# Editing a minibinder against a DUF309 protein

The surface that this binder covered was mostly helical, a mix of acidic, aromatic and aliphatic side chains, with a loop at the end of the chain alongside. It belonged to a DUF309 domain-containing protein from Bacillales, and the 87-residue minibinder met it mainly with strands and loops.

The target sequence: MYHRLYIEYIYYFNVEQDYYECHEVMEELWLNEGRNRLLQALLQVAVGLHHFRNKNIEGAIRLFEAALAKSTDTWSGELGIDTDKLFTETREYLKKLYTYEKAPFSFYPLHISILDQQLHHAVAACVPKGVAEEDKF

The starting binder: MQKNLSIRRPGGEPAVRLIYKEDMLAITFDASEFKPEDLKKLLEKVGKEKYFDEILKIILENKEKNGINLIIFNIKDGKISFEKVLI

Predicted structure:
Amino acid sequence: MYHRLYIEYIYYFNVEQDYYECHEVMEELWLNEGRNRLLQALLQVAVGLHHFRNKNIEGAIRLFEAALAKSTDTWSGELGIDTDKLFTETREYLKKLYTYEKAPFSFYPLHISILDQQLHHAVAACVPKGVAEEDKF
Amino acid sequence: MQKNLSIRRPGGEPAVRLIYKEDMLAITFDASEFKPEDLKKLLEKVGKEKYFDEILKIILENKEKNGINLIIFNIKDGKISFEKVLI
């Protein structure tokens, strides 16, 4: 039911907190899905966390701002997750980043709440493959 | 059909990735790991090596100095257009 790359994005996001791999799988999915705006916003949340973890505060701010500018509607049912919670938490994260120099804080991960039981089970059973191996040198 | 080709560094991370579909060439790269010879190899694999000099020029003129870059090229009737995507 859900695309393999979407299941892997959530697995990397929630289980491994590997935001670079989130970027890899979601970028491929996003390009294949007509550059869908909500998929891009999810991509940008992960890339923003990647930037902050790597001490790039300005990059994190830019990516979170871009993601939040896209979050005008929910995709309930089609994506199977609590997007409102994720974008609310991203906005709270961004607020703290704006004052980072005066009130620095340590990286902390976000967690995507899965609302659809089928998606929850798919992520729990996920053994990620990432991009196709035959397309690599 | 969408093709995904990459050249990776020893840690398994792609240094440059090419996603190819119809007229689109989406090129993702890490600014610190980008090498023109890797781009040339990927373009040869999809039969687009004649555009290498122009694509490389656009990348070098438009890339961010740090981090992950995405530039999406559209090649139609021998003409190249591009879009830099925040990633």

Every structure and binding effect here was predicted by computation, and none was measured. All edits were made in the binder, and each variant was compared with the baseline, the best design up to that point.

## Tyrosine in place of Glu33

Glu33 sat in a loop, with no lasting hold on the target. The edit brought a predicted loss. Tyrosine found no partner either, while the binder's Ile19 and Leu70 left the target's Leu31 and Trp30. The local contacts offered no explanation.

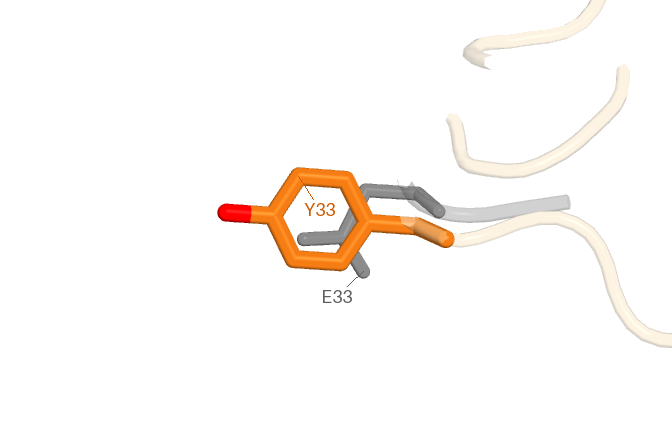
Tyrosine in place of Glu33, with the old side chain gray and the new one orange; target residues, blue in these close-ups, are too distant to appear. The close-ups each come from a single predicted structure, whose polar contacts are dashed; the text follows the consensus of the predictions, so the two can differ.

## Serine in place of Gln2, glutamate in place of Asn4

Both first-strand residues hydrogen-bonded to the target's Glu28, and Gln2 also lay against its Asn32. A predicted loss followed. Serine bonded to Asn32, but neither new residue held Glu28. Placing an acid near that acid may have hurt, though the edits were not separated.

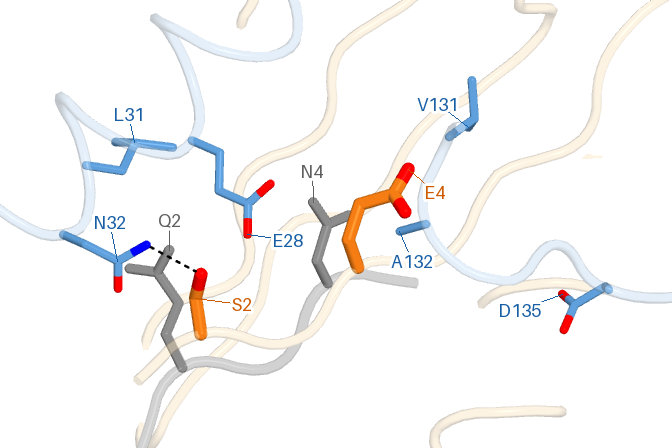
Serine at 2 and glutamate at 4, near the target's Glu28, Leu31, Asn32 and Asp135.

## Isoleucine in place of Lys45, phenylalanine in place of Ile87

Lys45, in the helix, had no regular partner, while the terminal Ile87 rested on the target's His23 and Leu43. Together the edits gave a predicted loss. Phenylalanine kept those neighbors and added Val47 and Gln44. Ile45 reached the target's Phe137, but the binder's Ile7 left it, so new contacts may have come at the expense of old ones.

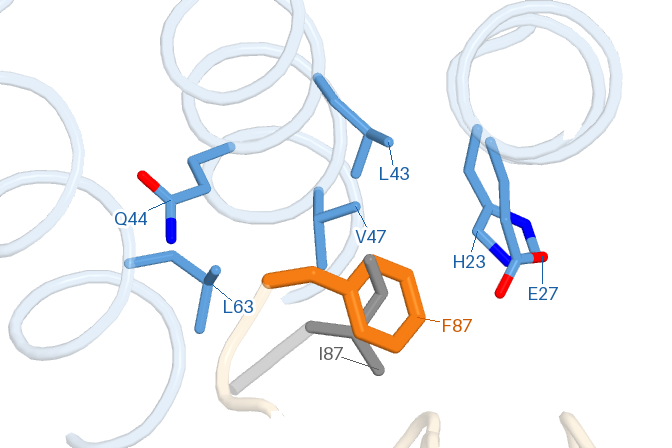
Phenylalanine in place of Ile87, among the target's His23, Leu43, Gln44 and Val47.

## Glutamine in place of Ile72, tyrosine in place of Glu83

On the fourth strand, Ile72 grazed the target's Leu31 and Arg35; on the fifth, Glu83 formed a salt bridge with that arginine. The predicted loss was large, and the variant could not be placed reliably on the target. Removing the charge or making position 72 polar could each have been responsible.

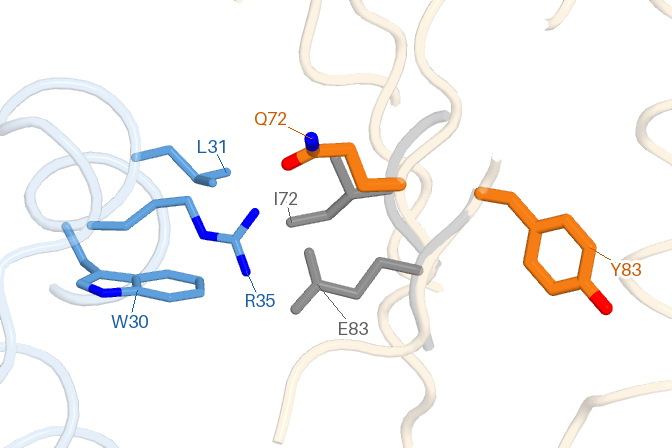
Glutamine at 72 and tyrosine at 83, overlaid on the baseline pose beside the target's Trp30, Leu31 and Arg35.

## Glutamine in place of both Ile68 and Ile87

Fourth-strand Ile68 lay against the target's Tyr20, His23 and His50, and Ile87 against its His23 and Leu43. This variant showed a predicted loss. Gln68 made no persistent contact, and Gln87 only brushed the surface. Polar amides probably suited these rings and aliphatic groups poorly, although neither edit was tested alone.

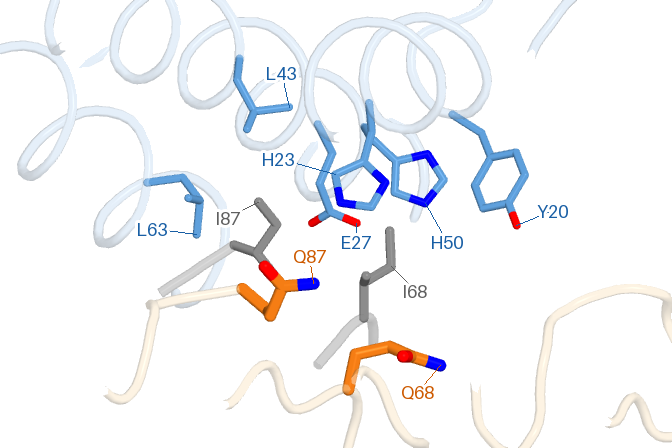
Glutamines at 68 and 87, with the target's Tyr20, His23, Leu43 and His50.

## Glutamate in place of Gln2, alanine in place of Pro14, valine in place of Ile27

Gln2 touched the target's Glu28 and Asn32, and Pro14, in a loop, leaned on its Tyr20. Third-strand Ile27 had no stable target contact. The combination earned a predicted gain and became the baseline.

Ala14 made a backbone hydrogen bond to the target's Tyr20, while Glu2 and Val27 stayed out of steady contact. Elsewhere, the binder's Ile72 settled on the target's Arg35, and Val85 on Trp30. Replacing proline frees a backbone NH and relaxes the loop, which may have helped, but the credit belonged to the set.

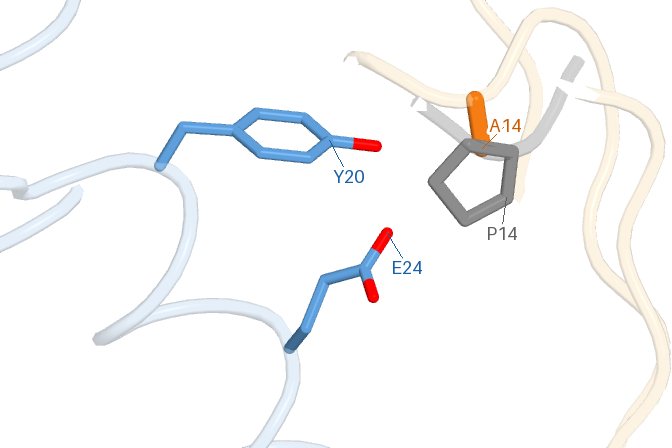
Alanine in place of Pro14, beside the target's Tyr20 and Glu24.

## Isoleucine in place of Lys21

Lys21, on the second strand, hydrogen-bonded to the target's Asn32. Here came a predicted gain, and the edit was carried forward. Isoleucine nestled against both Leu31 and Asn32, and the binder's Ala26 also reached Leu31. Covering that leucine with a branched hydrocarbon was apparently worth more than the hydrogen bond.

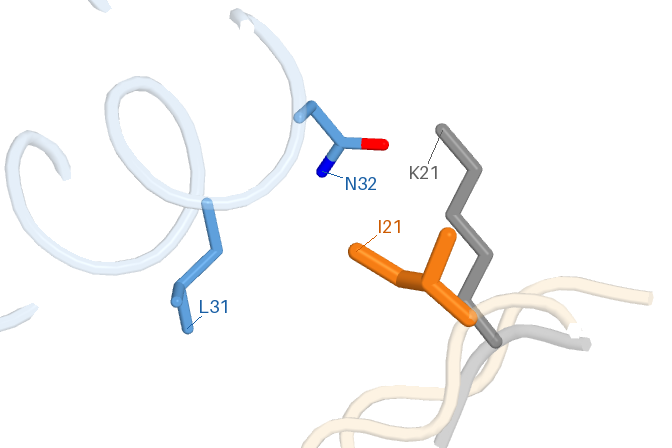
Isoleucine in place of Lys21, with the target's Leu31 and Asn32.

## Asparagine in place of Ser32, threonine in place of Ser81

Neither serine, one in a loop and one on the fifth strand, engaged the target consistently. Predicted binding was essentially unchanged, and the baseline stayed. The replacements also remained clear of the target. The binder's Ser6 lost its backbone bonds to the target's Asp135 and Phe137, with no evident net cost.

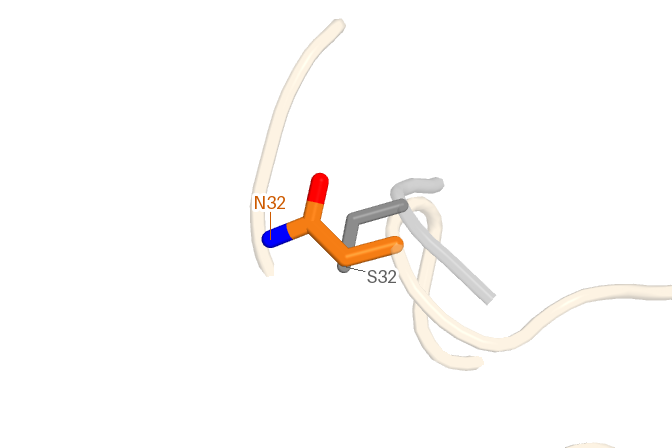
Asparagine in place of Ser32, with no target residue near enough to draw.

## Isoleucine in place of Glu13

This loop glutamate rested on the target's Tyr20. Replacing it led to a predicted loss. Isoleucine touched the same ring, so that contact did not explain the result. Farther away, the binder's Ser6 and Leu42 let go of the target's Phe137.

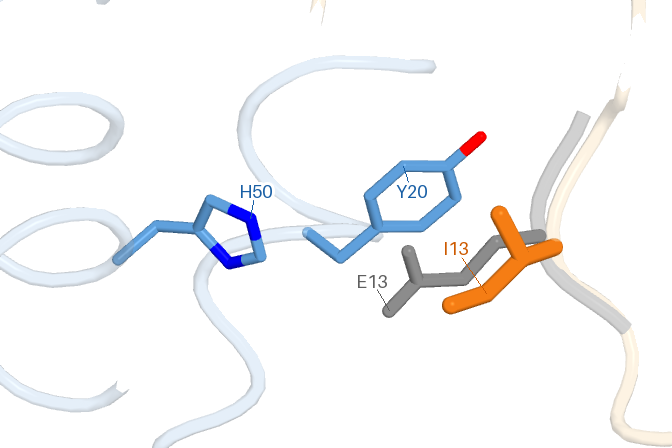
Isoleucine in place of Glu13, near the target's Tyr20 and His50.

## Methionine in place of Arg17

From the second strand, Arg17 lay along the target's Glu24, hydrogen-bonded to its backbone and formed a salt bridge with Glu27. The edit caused a large predicted loss, leaving no dependable model of the complex. Methionine offers length but neither charge nor side-chain hydrogen-bond donors, which this acidic patch probably needed.

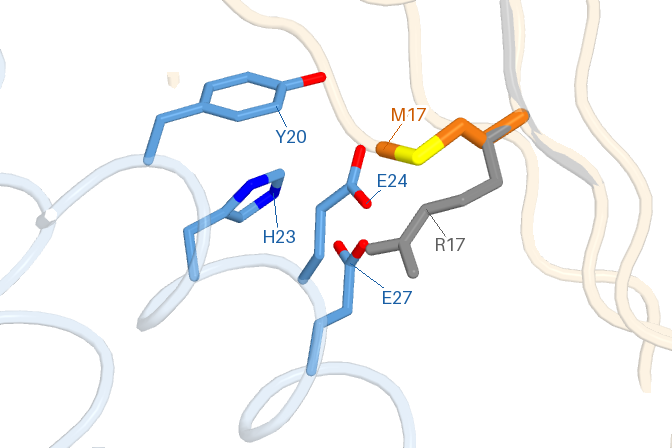
Methionine in place of Arg17, overlaid on the baseline pose by the target's Tyr20, His23, Glu24 and Glu27.

## Leucine in place of Asp30, aspartate in place of Glu83

Third-strand Asp30 had no regular target partner, and Glu83 paired with the target's Arg35. The result was a predicted gain, and both edits joined the baseline. The shorter acid kept the salt bridge, Leu30 made no lasting contact, and the binder's Leu70 returned to the target's Trp30. The sheet may have seated better, through either edit or both.

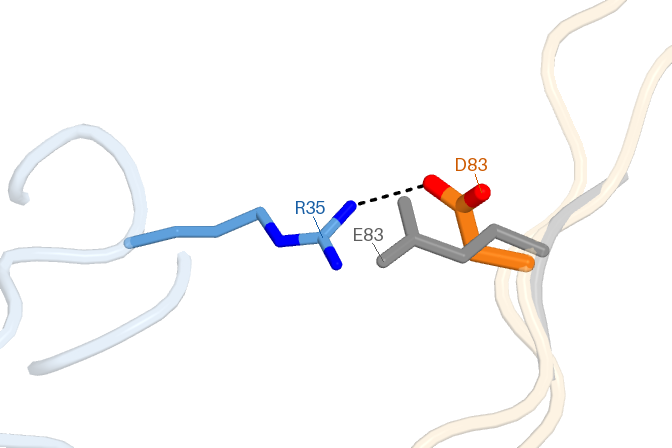
Aspartate in place of Glu83, beside the target's Arg35.

## Tyrosine in place of Lys45, leucine in place of Val85

Lys45 by now leaned on the target's Phe137, and fifth-strand Val85 on its Trp30. These edits produced a large predicted loss. Both replacements kept the same partners, though the binder's Arg8 slipped off the target's Lys136. Extra bulk may have strained the fit, but the contacts hardly accounted for so much.

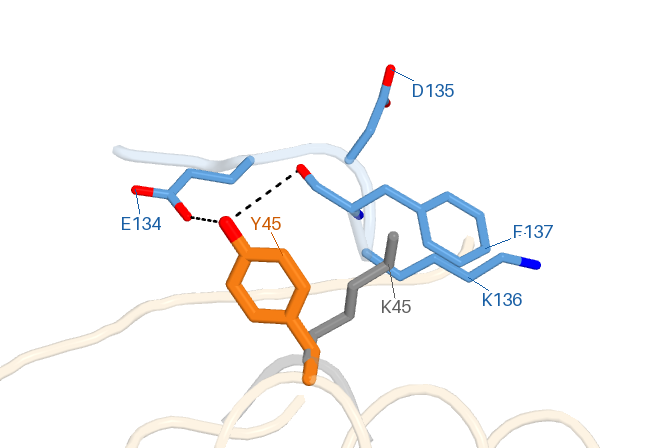
Tyrosine in place of Lys45, alongside the target's Glu134, Asp135, Lys136 and Phe137.

## Lysine in place of Leu70

Leu70, on the fourth strand, covered the target's Glu27 and Trp30. Lysine there meant a large predicted loss. It left Trp30 and formed a salt bridge with Glu27, while the binder's Arg17 lost its own bridge to Glu27 and its bond to the Glu24 backbone. The new charge seemed to disrupt an existing network at a spot better suited to a nonpolar residue.

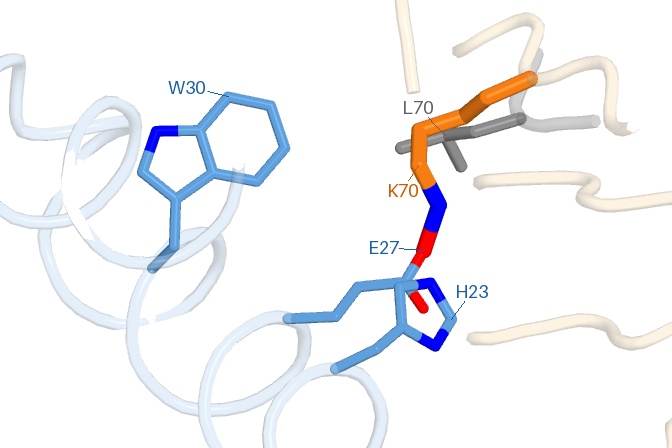
Lysine in place of Leu70, with the target's His23, Glu27 and Trp30.

## Valine in place of Ile21

Ile21 sat against the target's Leu31 and Asn32. Trimming it by one carbon gave a predicted loss. Valine missed Leu31 and only skimmed Asn32, suggesting that this position needed reach as well as nonpolar character.

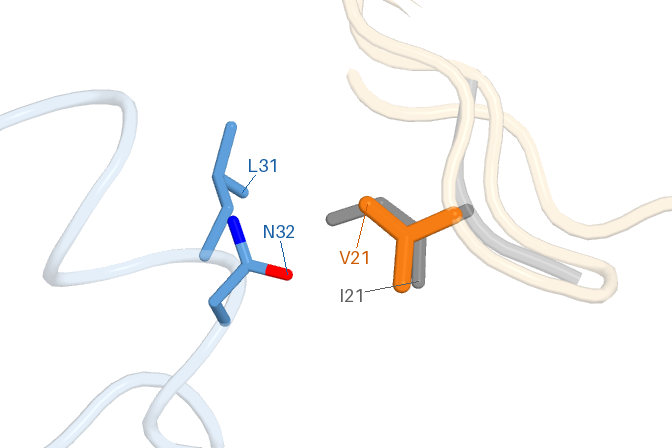
Valine in place of Ile21, near the target's Leu31 and Asn32.

## Glutamine in place of both Glu13 and Leu70, phenylalanine in place of Ile68

Glu13 touched the target's Tyr20, Ile68 its Tyr20 and His23, and Leu70 its Glu27 and Trp30. A large predicted loss resulted. Gln13 stayed on Tyr20, Phe68 traded His23 for His50, and Gln70 hydrogen-bonded to Glu27 but abandoned Trp30. The binder's Ile87 also left the target's Leu43 and His51. Polarity at 70 was again a suspect, though the other edits could have contributed.

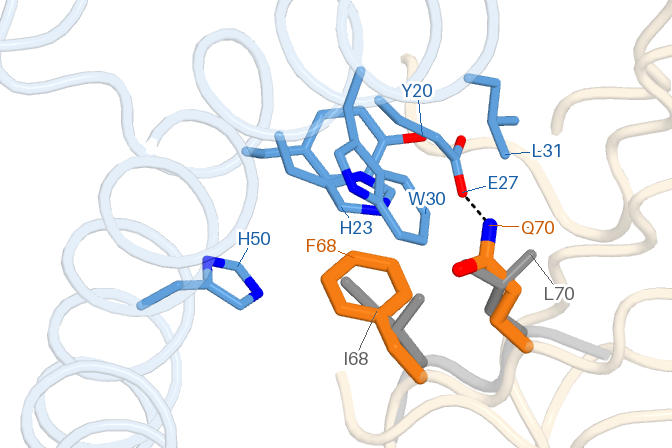
Phenylalanine at 68 and glutamine at 70, with the target's Tyr20, His23, Glu27, Trp30 and His50.

## Glutamate in place of Arg8, leucine in place of Ala14

First-strand Arg8 formed a salt bridge with the target's Glu24 and lay against its Lys136, while Ala14 bonded through its backbone to Tyr20. For this pair, the predicted loss was large. Glu8 paired with Lys136, but Leu14 scarcely reached Tyr20, and the binder's Arg17 lost its packing and backbone bond at Glu24. Charge reversal, a bulkier loop or both may have unsettled this region.

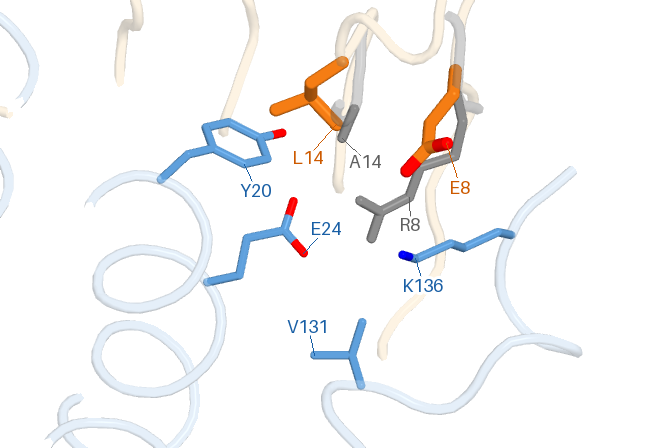
Glutamate at 8 and leucine at 14, with the target's Tyr20, Glu24, Val131 and Lys136.

## Valine in place of Leu5, tryptophan in place of Ile7, proline in place of Glu64

On the first strand, Leu5 and Ile7 both met the target's Phe137, with Leu5 also on Asp135. Glu64, in a loop, paired with its Arg62. The variant suffered a large predicted loss. Val5 lost both partners, Trp7 spread over Lys136 and Phe137, and proline gave up the salt bridge. A poorer fit to the target's terminal loop was plausible, as was strain from proline.

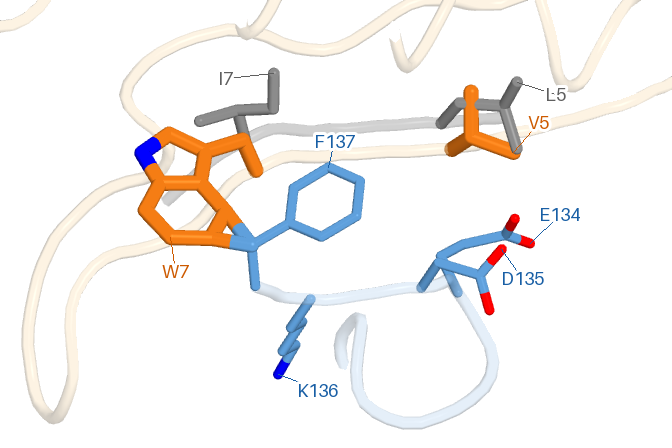
Valine at 5 and tryptophan at 7, beside the target's Glu134, Asp135, Lys136 and Phe137.

## Leucine in place of Glu64

This edit changed only the loop residue that paired with the target's Arg62. It brought no appreciable predicted gain or loss, and the baseline stayed. Leucine found no steady partner, so the salt bridge apparently contributed little, and its removal was unlikely to explain the preceding variant.

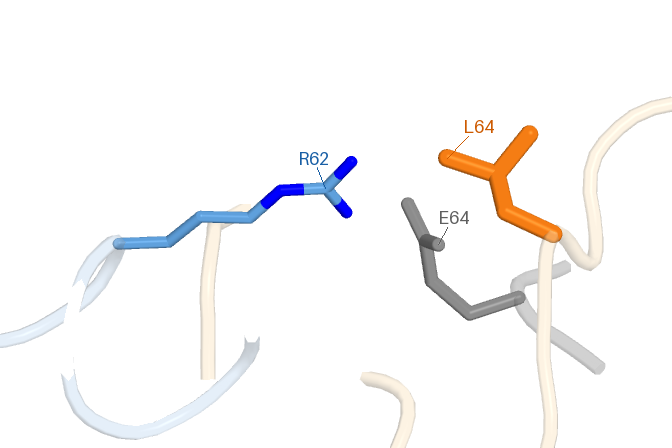
Leucine in place of Glu64, near the target's Arg62.

## What this target wanted from a binder

The best design carried Glu2, Ala14, Ile21, Val27, Leu30 and Asp83. It showed a large predicted gain over the start, with a confidently modelled interface.

Its sequence: MEKNLSIRRPGGEAAVRLIYIEDMLAVTFLASEFKPEDLKKLLEKVGKEKYFDEILKIILENKEKNGINLIIFNIKDGKISFDKVLI

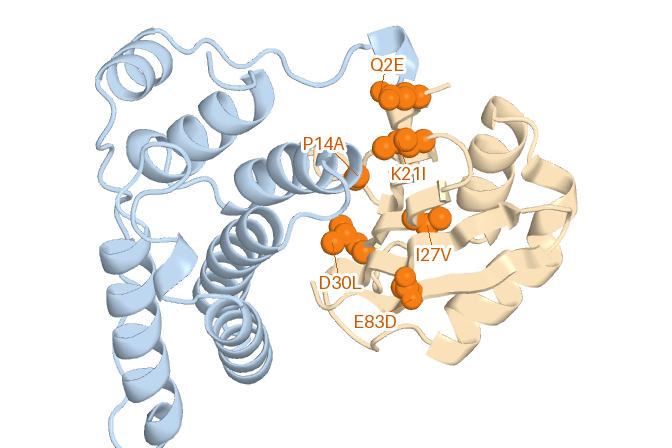
The final complex, with the target pale blue, the binder pale orange and the side chains changed from the start as orange spheres.

The predictions favored arginine at binder position 17, facing the target's Glu24 and Glu27, with nonpolar residues nearby: leucine at 70 over Glu27 and Trp30, and isoleucine at 21, long enough to reach Leu31. Single edits supported each of these choices, and also favored glutamate over isoleucine at 13.

Combined edits gave weaker evidence for the rest. They favored Ile68 and Ile87 around the target's His23, Ile72 and Val85 at its Trp30, and Leu5, Ile7 and Lys45 at its Phe137. They also favored a positive charge at 8, alanine at 14 and an acid at 83, opposite the target's Arg35.

The predictions argued against removing the charge at 17, putting polar groups on the nonpolar contacts, and enlarging side chains that already fitted. An added salt bridge was no assurance of a predicted gain, least of all when it appeared to take a partner from the binder's Arg17.